Student: The target is a bacterial phage ABA sandwich domain-containing protein: MNMGLNERRKIKEMQEVTLPGRVKEIEEICGAPIPYQVDWESMADDGQALNFVDNISCHRLNMALRMICQDDMGKQAVREGLKEVKLKNVKDRESMSLSFTGGVLEMHCAYALGAGGMFSDGEIRQLLEQRL

The starting nanobody is: QVQLVESGGGLVQAGGSLRLSCAASGSDGSILFPGWYRQAPGKERELVAAITDDNTINYADSVKGRFTISRDNAKNTVYLQMNSLKPEDTAVYYCNFMFLKLNGDTISPSSYWGKGTPVTVSS

Co-folded model of the target and the binder:
């Protein structure tokens, strides 16, 4: 997919400002900066996907991390066990998935479906608490 | 495990009404994207009505204004009110729910279908 100039500018801003801000927030919550890897090309197909990455997916992950990290045991589990967060846009609800394997949290969301195409902070928390 | 049971079908004269119900049992999670589908003899299964978000409802063009989907979350039940029925509405009607289900390291949607309830609309 070829991205327009506006999308490329938004991606650059997210790479340089928005996502580093979210990584810093994670560091404040758990004590370690956990990086994002975003499939930017998948986001170009849906006009609101880039906004939803930050406003919903990153936000909900950090809400889940705040609950997990209410004590030192939770903070240590996240620091030692969560190595990377991967985000991808998918076209339909059947392709959605939330997985945690090998320290990598992968969120494949159907952003075009709005909030119903994304995982709640409760679902993210449930998966992480079972696997960390 | 999860079971979906449809009811409310039957034989009705054209212009009449039926109310279908679909009750889910054995689920621990939230119902995602509840919907009604139908399959007439020799045709592919088609969407009739679905709730695709908290407040977003999609109807097939052929049923708009005549059919109404609704849900009762306390009973894990979805309804289809069918008014002004036409012979072309004759089909087996199926409900479909999706649930987020944990399998190993992954939470993903799993789709469940009912057995179907026949609806026959006589001319």
């Amino acid at each position: 997919m070829n991205m327009g100039l506006n999308e490329r500018r938004k991606i650059k801003e997210m790479q340089e400002v928005t996502l580093p801000g979210r990584v810093k927030e994670i560091e404040e919550i758990c004590g370690a900066p956990i990086p994002y890897q975003v499939d930017w090309e998948s986001m170009a197909d849906d006009g609101q996907a880039l906004n939803f990455v930050d406003n919903i997916s990153c936000h909900r992950l950090n809400m889940a991390l705040r609950m997990i990290c209410q004590d030192d045991m939770g903070k240590q589990a996240v620091r030692e066990g969560l190595k990377e967060v991967k985000l991808k846009n998918v076209k339909d609800r059947e392709s959605m998935s939330l997985s945690f394997t090998g320290g990598v949290l992968e969120m494949h969301c159907a952003y075009a479906l709005g909030a119903g195409g994304m995982f709640s902070d409760g679902e993210i928390r449930q998966l992480l608490e079972q696997r960390l | 495990q999860v079971q979906l049971v449809e009811s409310g079908g039957g034989l009705v004269q054209a212009g009449g009404s039926l109310r279908l119900s679909c009750a889910a049992s054995g689920s621990d999670g939230s119902i995602l994207f509840p919907g009604w589908y139908r399959q007439a003899p020799g045709k592919e299964r088609e969407l009739v009505a679905a709730i695709t978000d908290d407040n977003t409802i999609n109807y097939a063009d052929s049923v708009k204004g005549r059919f109404t989907i609704s849900r009762d979350n306390a009973k894990n039940t979805v309804y289809l009110q069918m008014n002004s029925l036409k012979p072309e509405d004759t089909a087996v009607y199926y409900c479909n729910f999706m649930f987020l289900k944990l399998n190993g390291d992954t939470i993903s949607p799993s789709s469940y279908w009912g057995k179907g309830t026949p609806v026959t609309v006589s001319s």

Tutor: All structures and effects on binding here are computed from a model's assessment of the interface, not measured.

Student: Numbering each chain sequentially, what do the nanobody mutations L100I, S108A and P109L in CDR3 do?

Tutor: This design is expected to be a far weaker binder, so the start remains our baseline. The original residues lie against the target: L100 on F119 and E123, S108 on S97, and P109 on M96. The mutant cannot be placed reliably. Losing proline's rigidity may unsettle the loop, but the three effects cannot be separated.

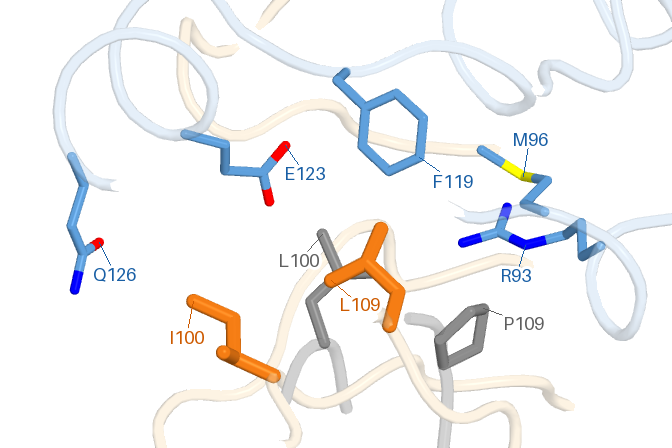
P109L and L100I are shown near target M96, F119 and E123, with old side chains gray, new ones orange and target residues blue. Only one of the repeated predictions is pictured each time, with dashes for its possible hydrogen bonds; the description keeps to bonds found in a majority of the models.

Student: What about F33R in CDR1?

Tutor: Predicted affinity increases, and F33R joins the baseline. Phenylalanine rests against target R93, L113 and G116. Arginine instead makes a backbone hydrogen bond to target R93 and a salt bridge with E123, so a long, positive side chain seems to suit that acidic neighbor. Binder T52 also gains contact with target G116, and binder N96 a hydrogen bond to target R93.

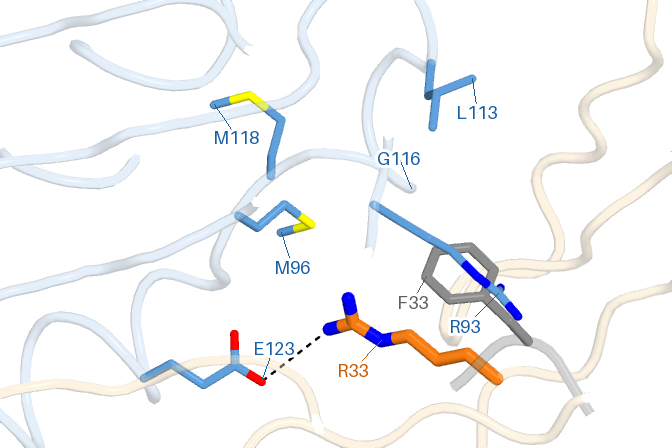
F33R is shown with target R93, L113, G116 and E123.

Student: How does P34A in CDR1 fare with D54L in CDR2 and L102Y in CDR3?

Tutor: The design ranks about the same, so the baseline stays. Tyrosine keeps leucine's contact with target Q126 and adds a hydrogen bond to it, while positions 34 and 54 are marginal before and after. The pose shifts, creating salt bridges to target R93 and E94 but breaking hydrogen bonds to R93. Gains and losses may cancel.

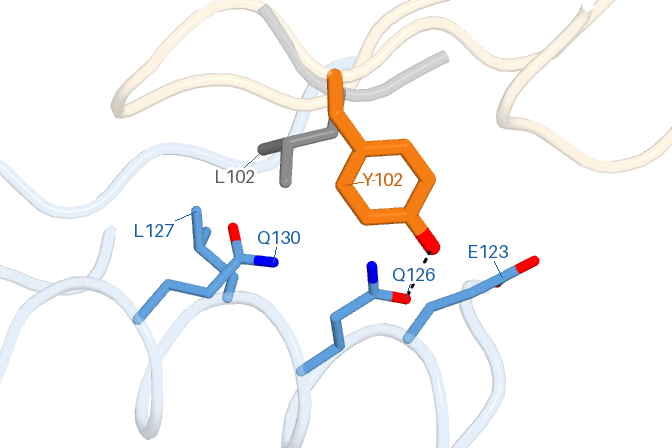
L102Y is shown with target E123, Q126, L127 and Q130.

Student: And G35S, D54L and I107R together?

Tutor: They are predicted to diminish binding sharply, leaving no dependable pose. G35 and D54 only graze the target, but I107 in CDR3 pairs its backbone with target L98 and nestles against L98, F119 and E123. Arginine plausibly fits that largely greasy patch badly, though this design does not isolate it.

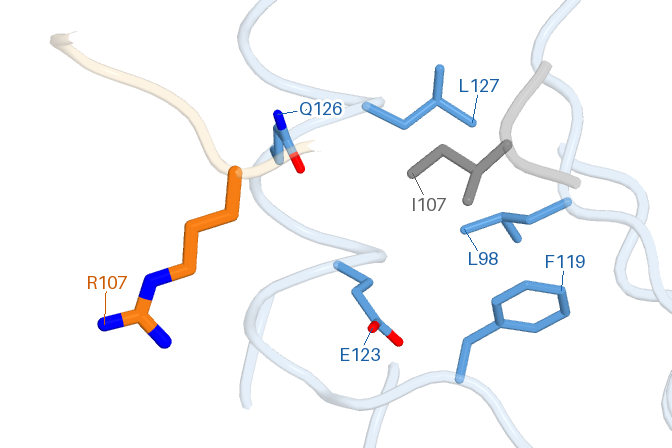
I107R is overlaid on the baseline pose beside target L98, F119 and E123.

Student: What does N103R in CDR3 do?

Tutor: It is predicted to boost binding and is carried forward. Neither asparagine nor arginine touches the target consistently here, so the contacts do not explain the gain.

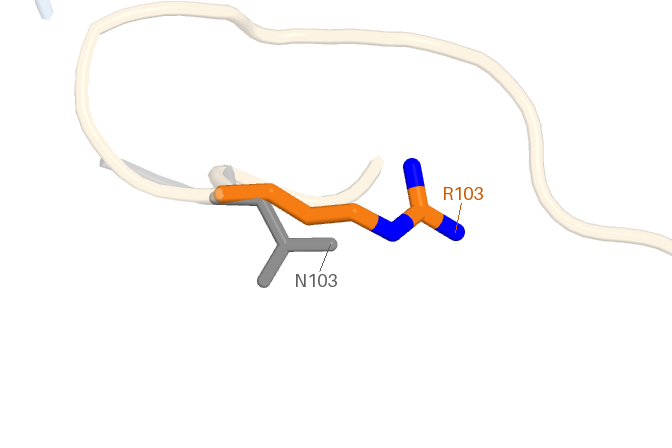
N103R is shown with no target residue close enough to draw.

Student: What about nearby D105N?

Tutor: That design ranks lower. Both residues pair their backbone with target F100 and hydrogen bond to T101. The mutation removes a negative charge while keeping nearly the same shape, and the unchanged contacts offer no reason for the drop.

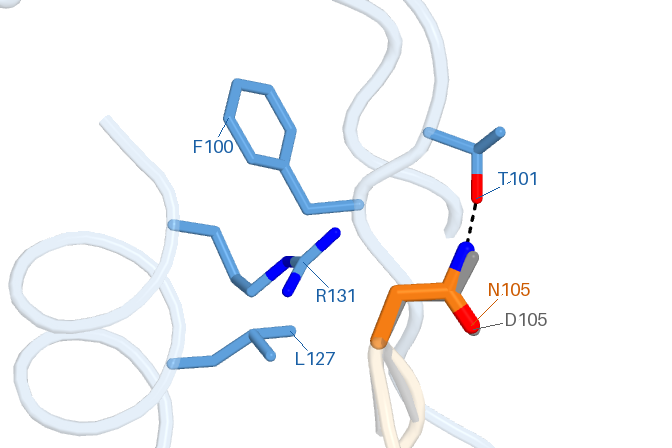
D105N is shown with target F100, T101, L127 and R131.

Student: How does I51V in CDR2 turn out?

Tutor: Predicted affinity decreases. Isoleucine just brushes target R93, and the shorter valine makes no lasting contact. Binder T52, N96 and S111 also lose their respective contacts with target G116, R93 and E94, suggesting that I51 helps position other residues.

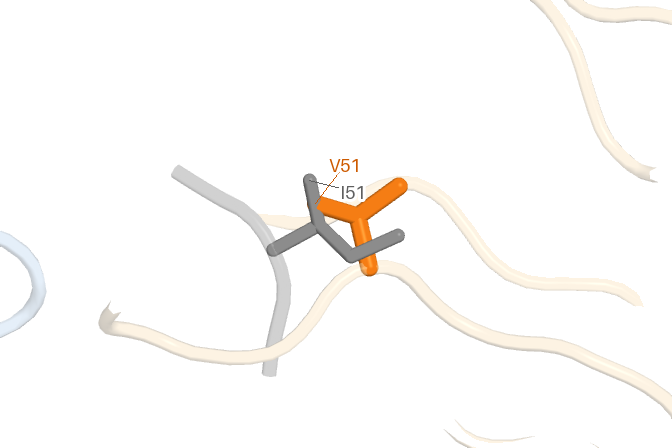
I51V is shown with no target residue in drawing range.

Student: And M98L in CDR3?

Tutor: It is expected to give a weaker binder. Both side chains sit against target R93. Binder T52 leaves target G116, while binder R33 gains a hydrogen bond to the backbone of target M118. Branched leucine may fit this pose less comfortably than flexible methionine.

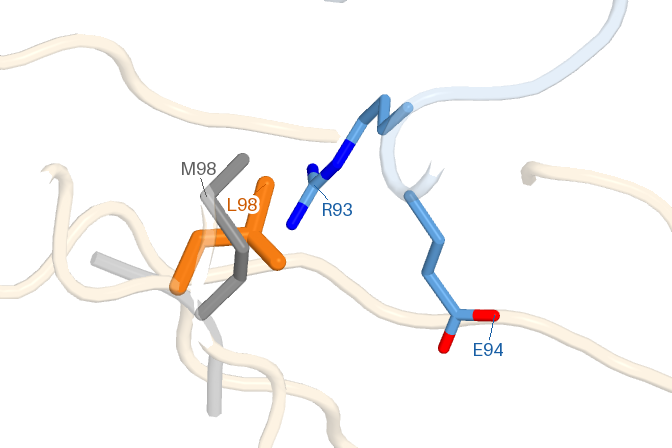
M98L is shown beside target R93 and E94.

Student: What happens with N55G in CDR2?

Tutor: The design ranks lower than the baseline. Neither residue has a stable target contact, but binder N96 loses its hydrogen bond to target R93. Any effect is probably indirect, perhaps through glycine's greater backbone freedom.

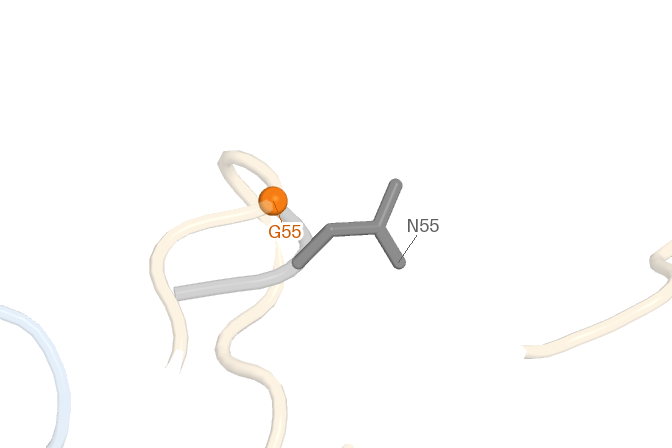
N55G is shown with no target residue nearby.

Student: What about S111K in CDR3?

Tutor: Predicted affinity decreases steeply. Serine hydrogen bonds to target E94, whereas lysine hardly touches it, and the bond from binder N96 to target R93 disappears. Lysine's charge complements glutamate, but its length probably keeps it from replacing a short, well-placed hydroxyl.

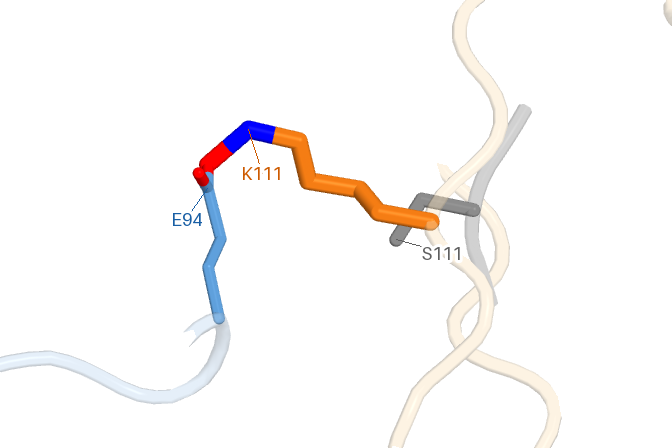
S111K is shown next to target E94.

Student: How about D28V, D53S and F99I, one in each CDR?

Tutor: Together they are predicted to diminish binding. D53S removes a negative charge near target E123, which looks helpful, and leaves serine skimming target G116. Positions 28 and 99 make no persistent contact either way. Binder G104 gains a backbone hydrogen bond to target Q130, but losing the bonds from binder N96 and S111 may outweigh that. No single mutation can be blamed.

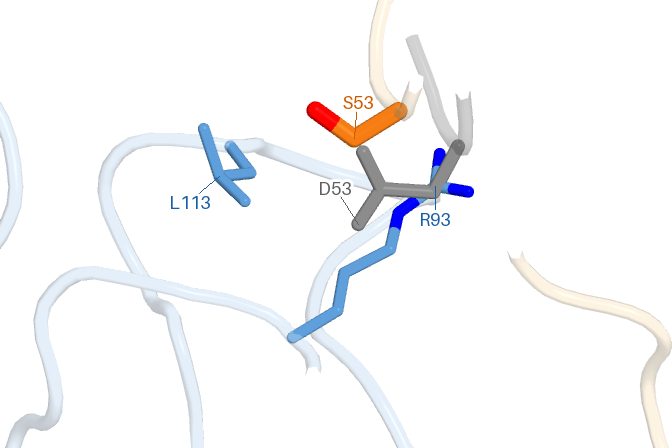
D53S is shown near target R93 and L113, with the old binder overlaid on the new pose.

Student: What does N58E in CDR2 do?

Tutor: This design ranks far lower. Asparagine lies against target L113 and hydrogen bonds to its backbone, while glutamate loses touch. A likely reason is that the amide can donate a hydrogen bond and the carboxylate cannot. Binder T52, N96 and S111 lose contacts too.

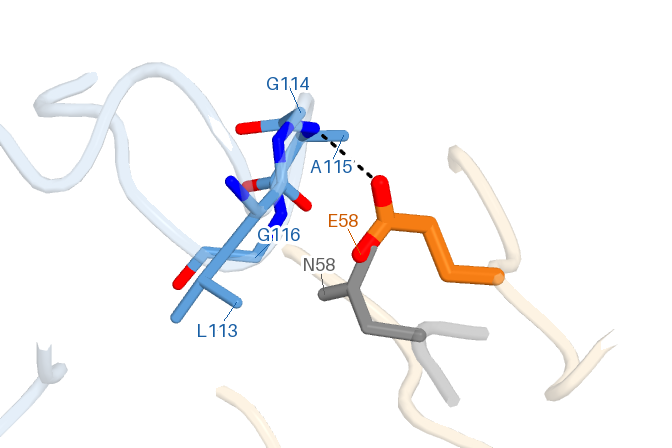
N58E is shown with target L113, G114, A115 and G116.

Student: And I51L with T106G and P109R?

Tutor: The result is expected to be a much weaker binder, with no trustworthy pose. In the baseline, I51 grazes target R93, T106 rests on target S99, and P109 sits against target E94 and M96. Adding glycine and removing proline could loosen the CDR3 stretch that follows the target's strand, though the individual effects are unknown.

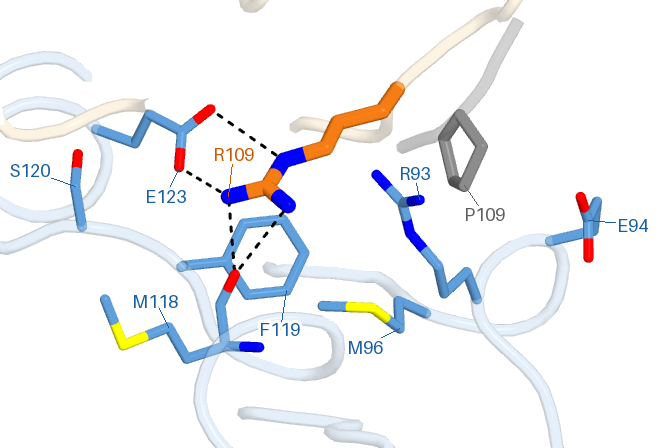
P109R is shown with target R93, E94, M96 and F119.

Student: What about S30R and P34M in CDR1, combined with D105N?

Tutor: Predicted affinity increases, and all three enter the baseline. S30 has no regular target contact, but R30 hydrogen bonds to the backbones of target G116 and M118 and forms a salt bridge with E123. M34 loses proline's faint touch on target R93, and N105 keeps its bonds to target F100 and T101.

The pose shifts: binder R33 trades target E123 for E94 and loses its bond to target R93, which binder L32 and T52 now lean on. R30 is a plausible contributor, especially as D105N alone ranks lower, but the credit belongs to the combination.

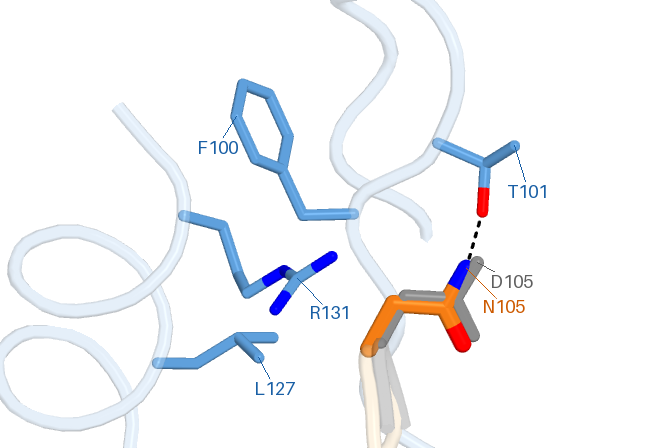
D105N is shown among target F100, T101, L127 and R131.

Student: How does M98L fare on this baseline?

Tutor: Predicted affinity is essentially unchanged, so methionine stays. Either residue now lies against target E94 instead of R93, which may explain why leucine is tolerated here. Elsewhere, hydrogen bonds to target Q130 and R131 replace those to G116 and T101.

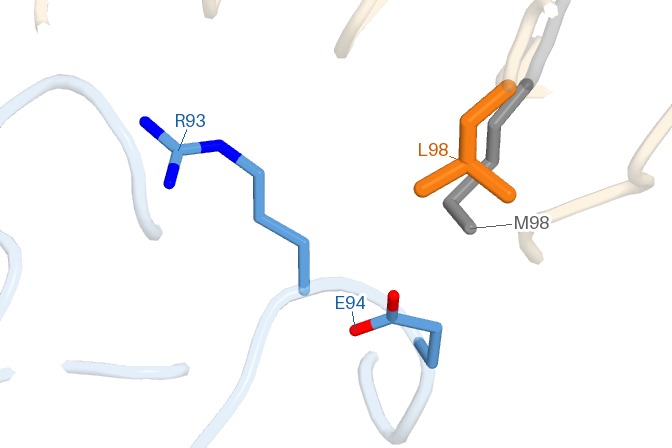
M98L is shown with target R93 and E94.

Student: What happens with R30Y?

Tutor: It is predicted to diminish binding greatly, and no convincing pose emerges. Tyrosine cannot form arginine's salt bridge with target E123 and is unlikely to reproduce its bonds to the G116 and M118 backbones. This suggests the pose depends on arginine's chemistry, which bulk alone cannot replace.

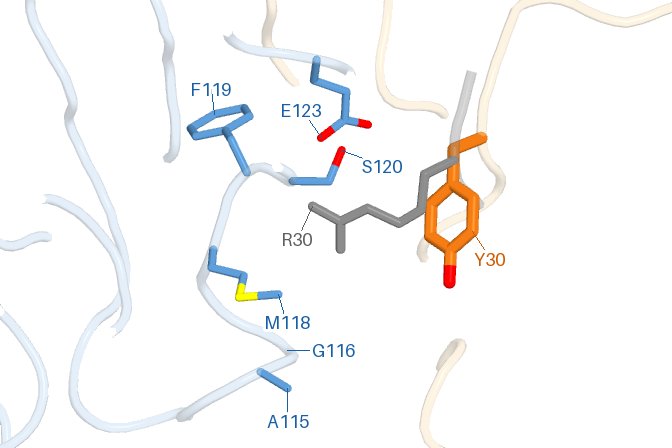
R30Y is shown with target G116, M118 and E123.

Student: And N55G on this baseline?

Tutor: It ranks about level and is not kept. Position 55 still makes no lasting contact, while binder N105 gains one with target R131. As with M98L, the earlier penalty seems to depend on the surrounding sequence and pose.

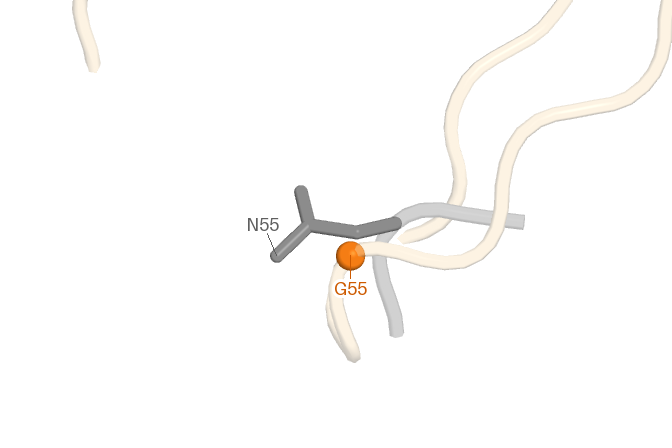
N55G is shown without any target residue near enough to draw.

Student: Which design comes out best overall?

Tutor: The one carrying S30R, F33R, P34M, N103R and D105N. It is expected to be a far stronger binder than the start, although confidence in its modelled interface is only moderate. Its sequence is: QVQLVESGGGLVQAGGSLRLSCAASGSDGRILRMGWYRQAPGKERELVAAITDDNTINYADSVKGRFTISRDNAKNTVYLQMNSLKPEDTAVYYCNFMFLKLRGNTISPSSYWGKGTPVTVSS

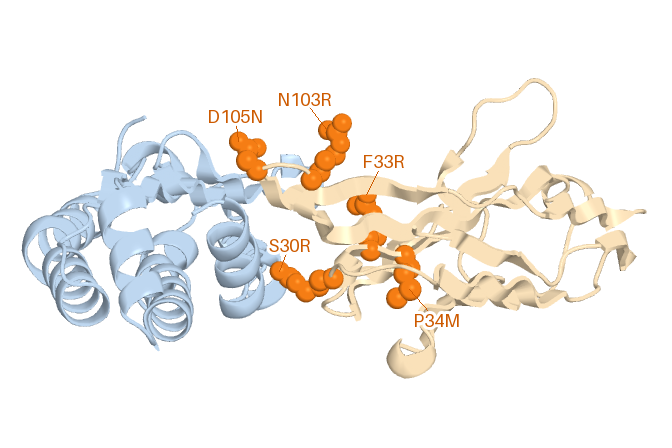
The final complex is shown with the target pale blue, the binder pale orange and side chains that differ from the start as orange spheres.

Student: So what does this target want from a binder?

Tutor: The predictions favor a CDR3 that runs along the target's strand, with binder positions 105 and 107 pairing backbones with target F100 and L98. Hydrophobic I107 and L100 cover target F119, and binder L102 meets target Q126 and Q130. Binder T106, S108 and P109 supply compact side chains along target S99, S97, M96 and E94.

They also favor well-placed charges: arginines at binder positions 30 and 33 for target E123 and E94, and aspartates at 53 and 54 for target R93, which binder L32 and T52 also touch. Arginine at binder position 103 is favored for no visible reason.

They disfavor tyrosine at binder position 30 and combinations that replace I107 or P109. In the earlier pose, they also penalize trimming I51 to valine, or swapping the short hydrogen-bonding N58 and S111 for longer, charged residues. Such preferences need rechecking whenever the pose shifts.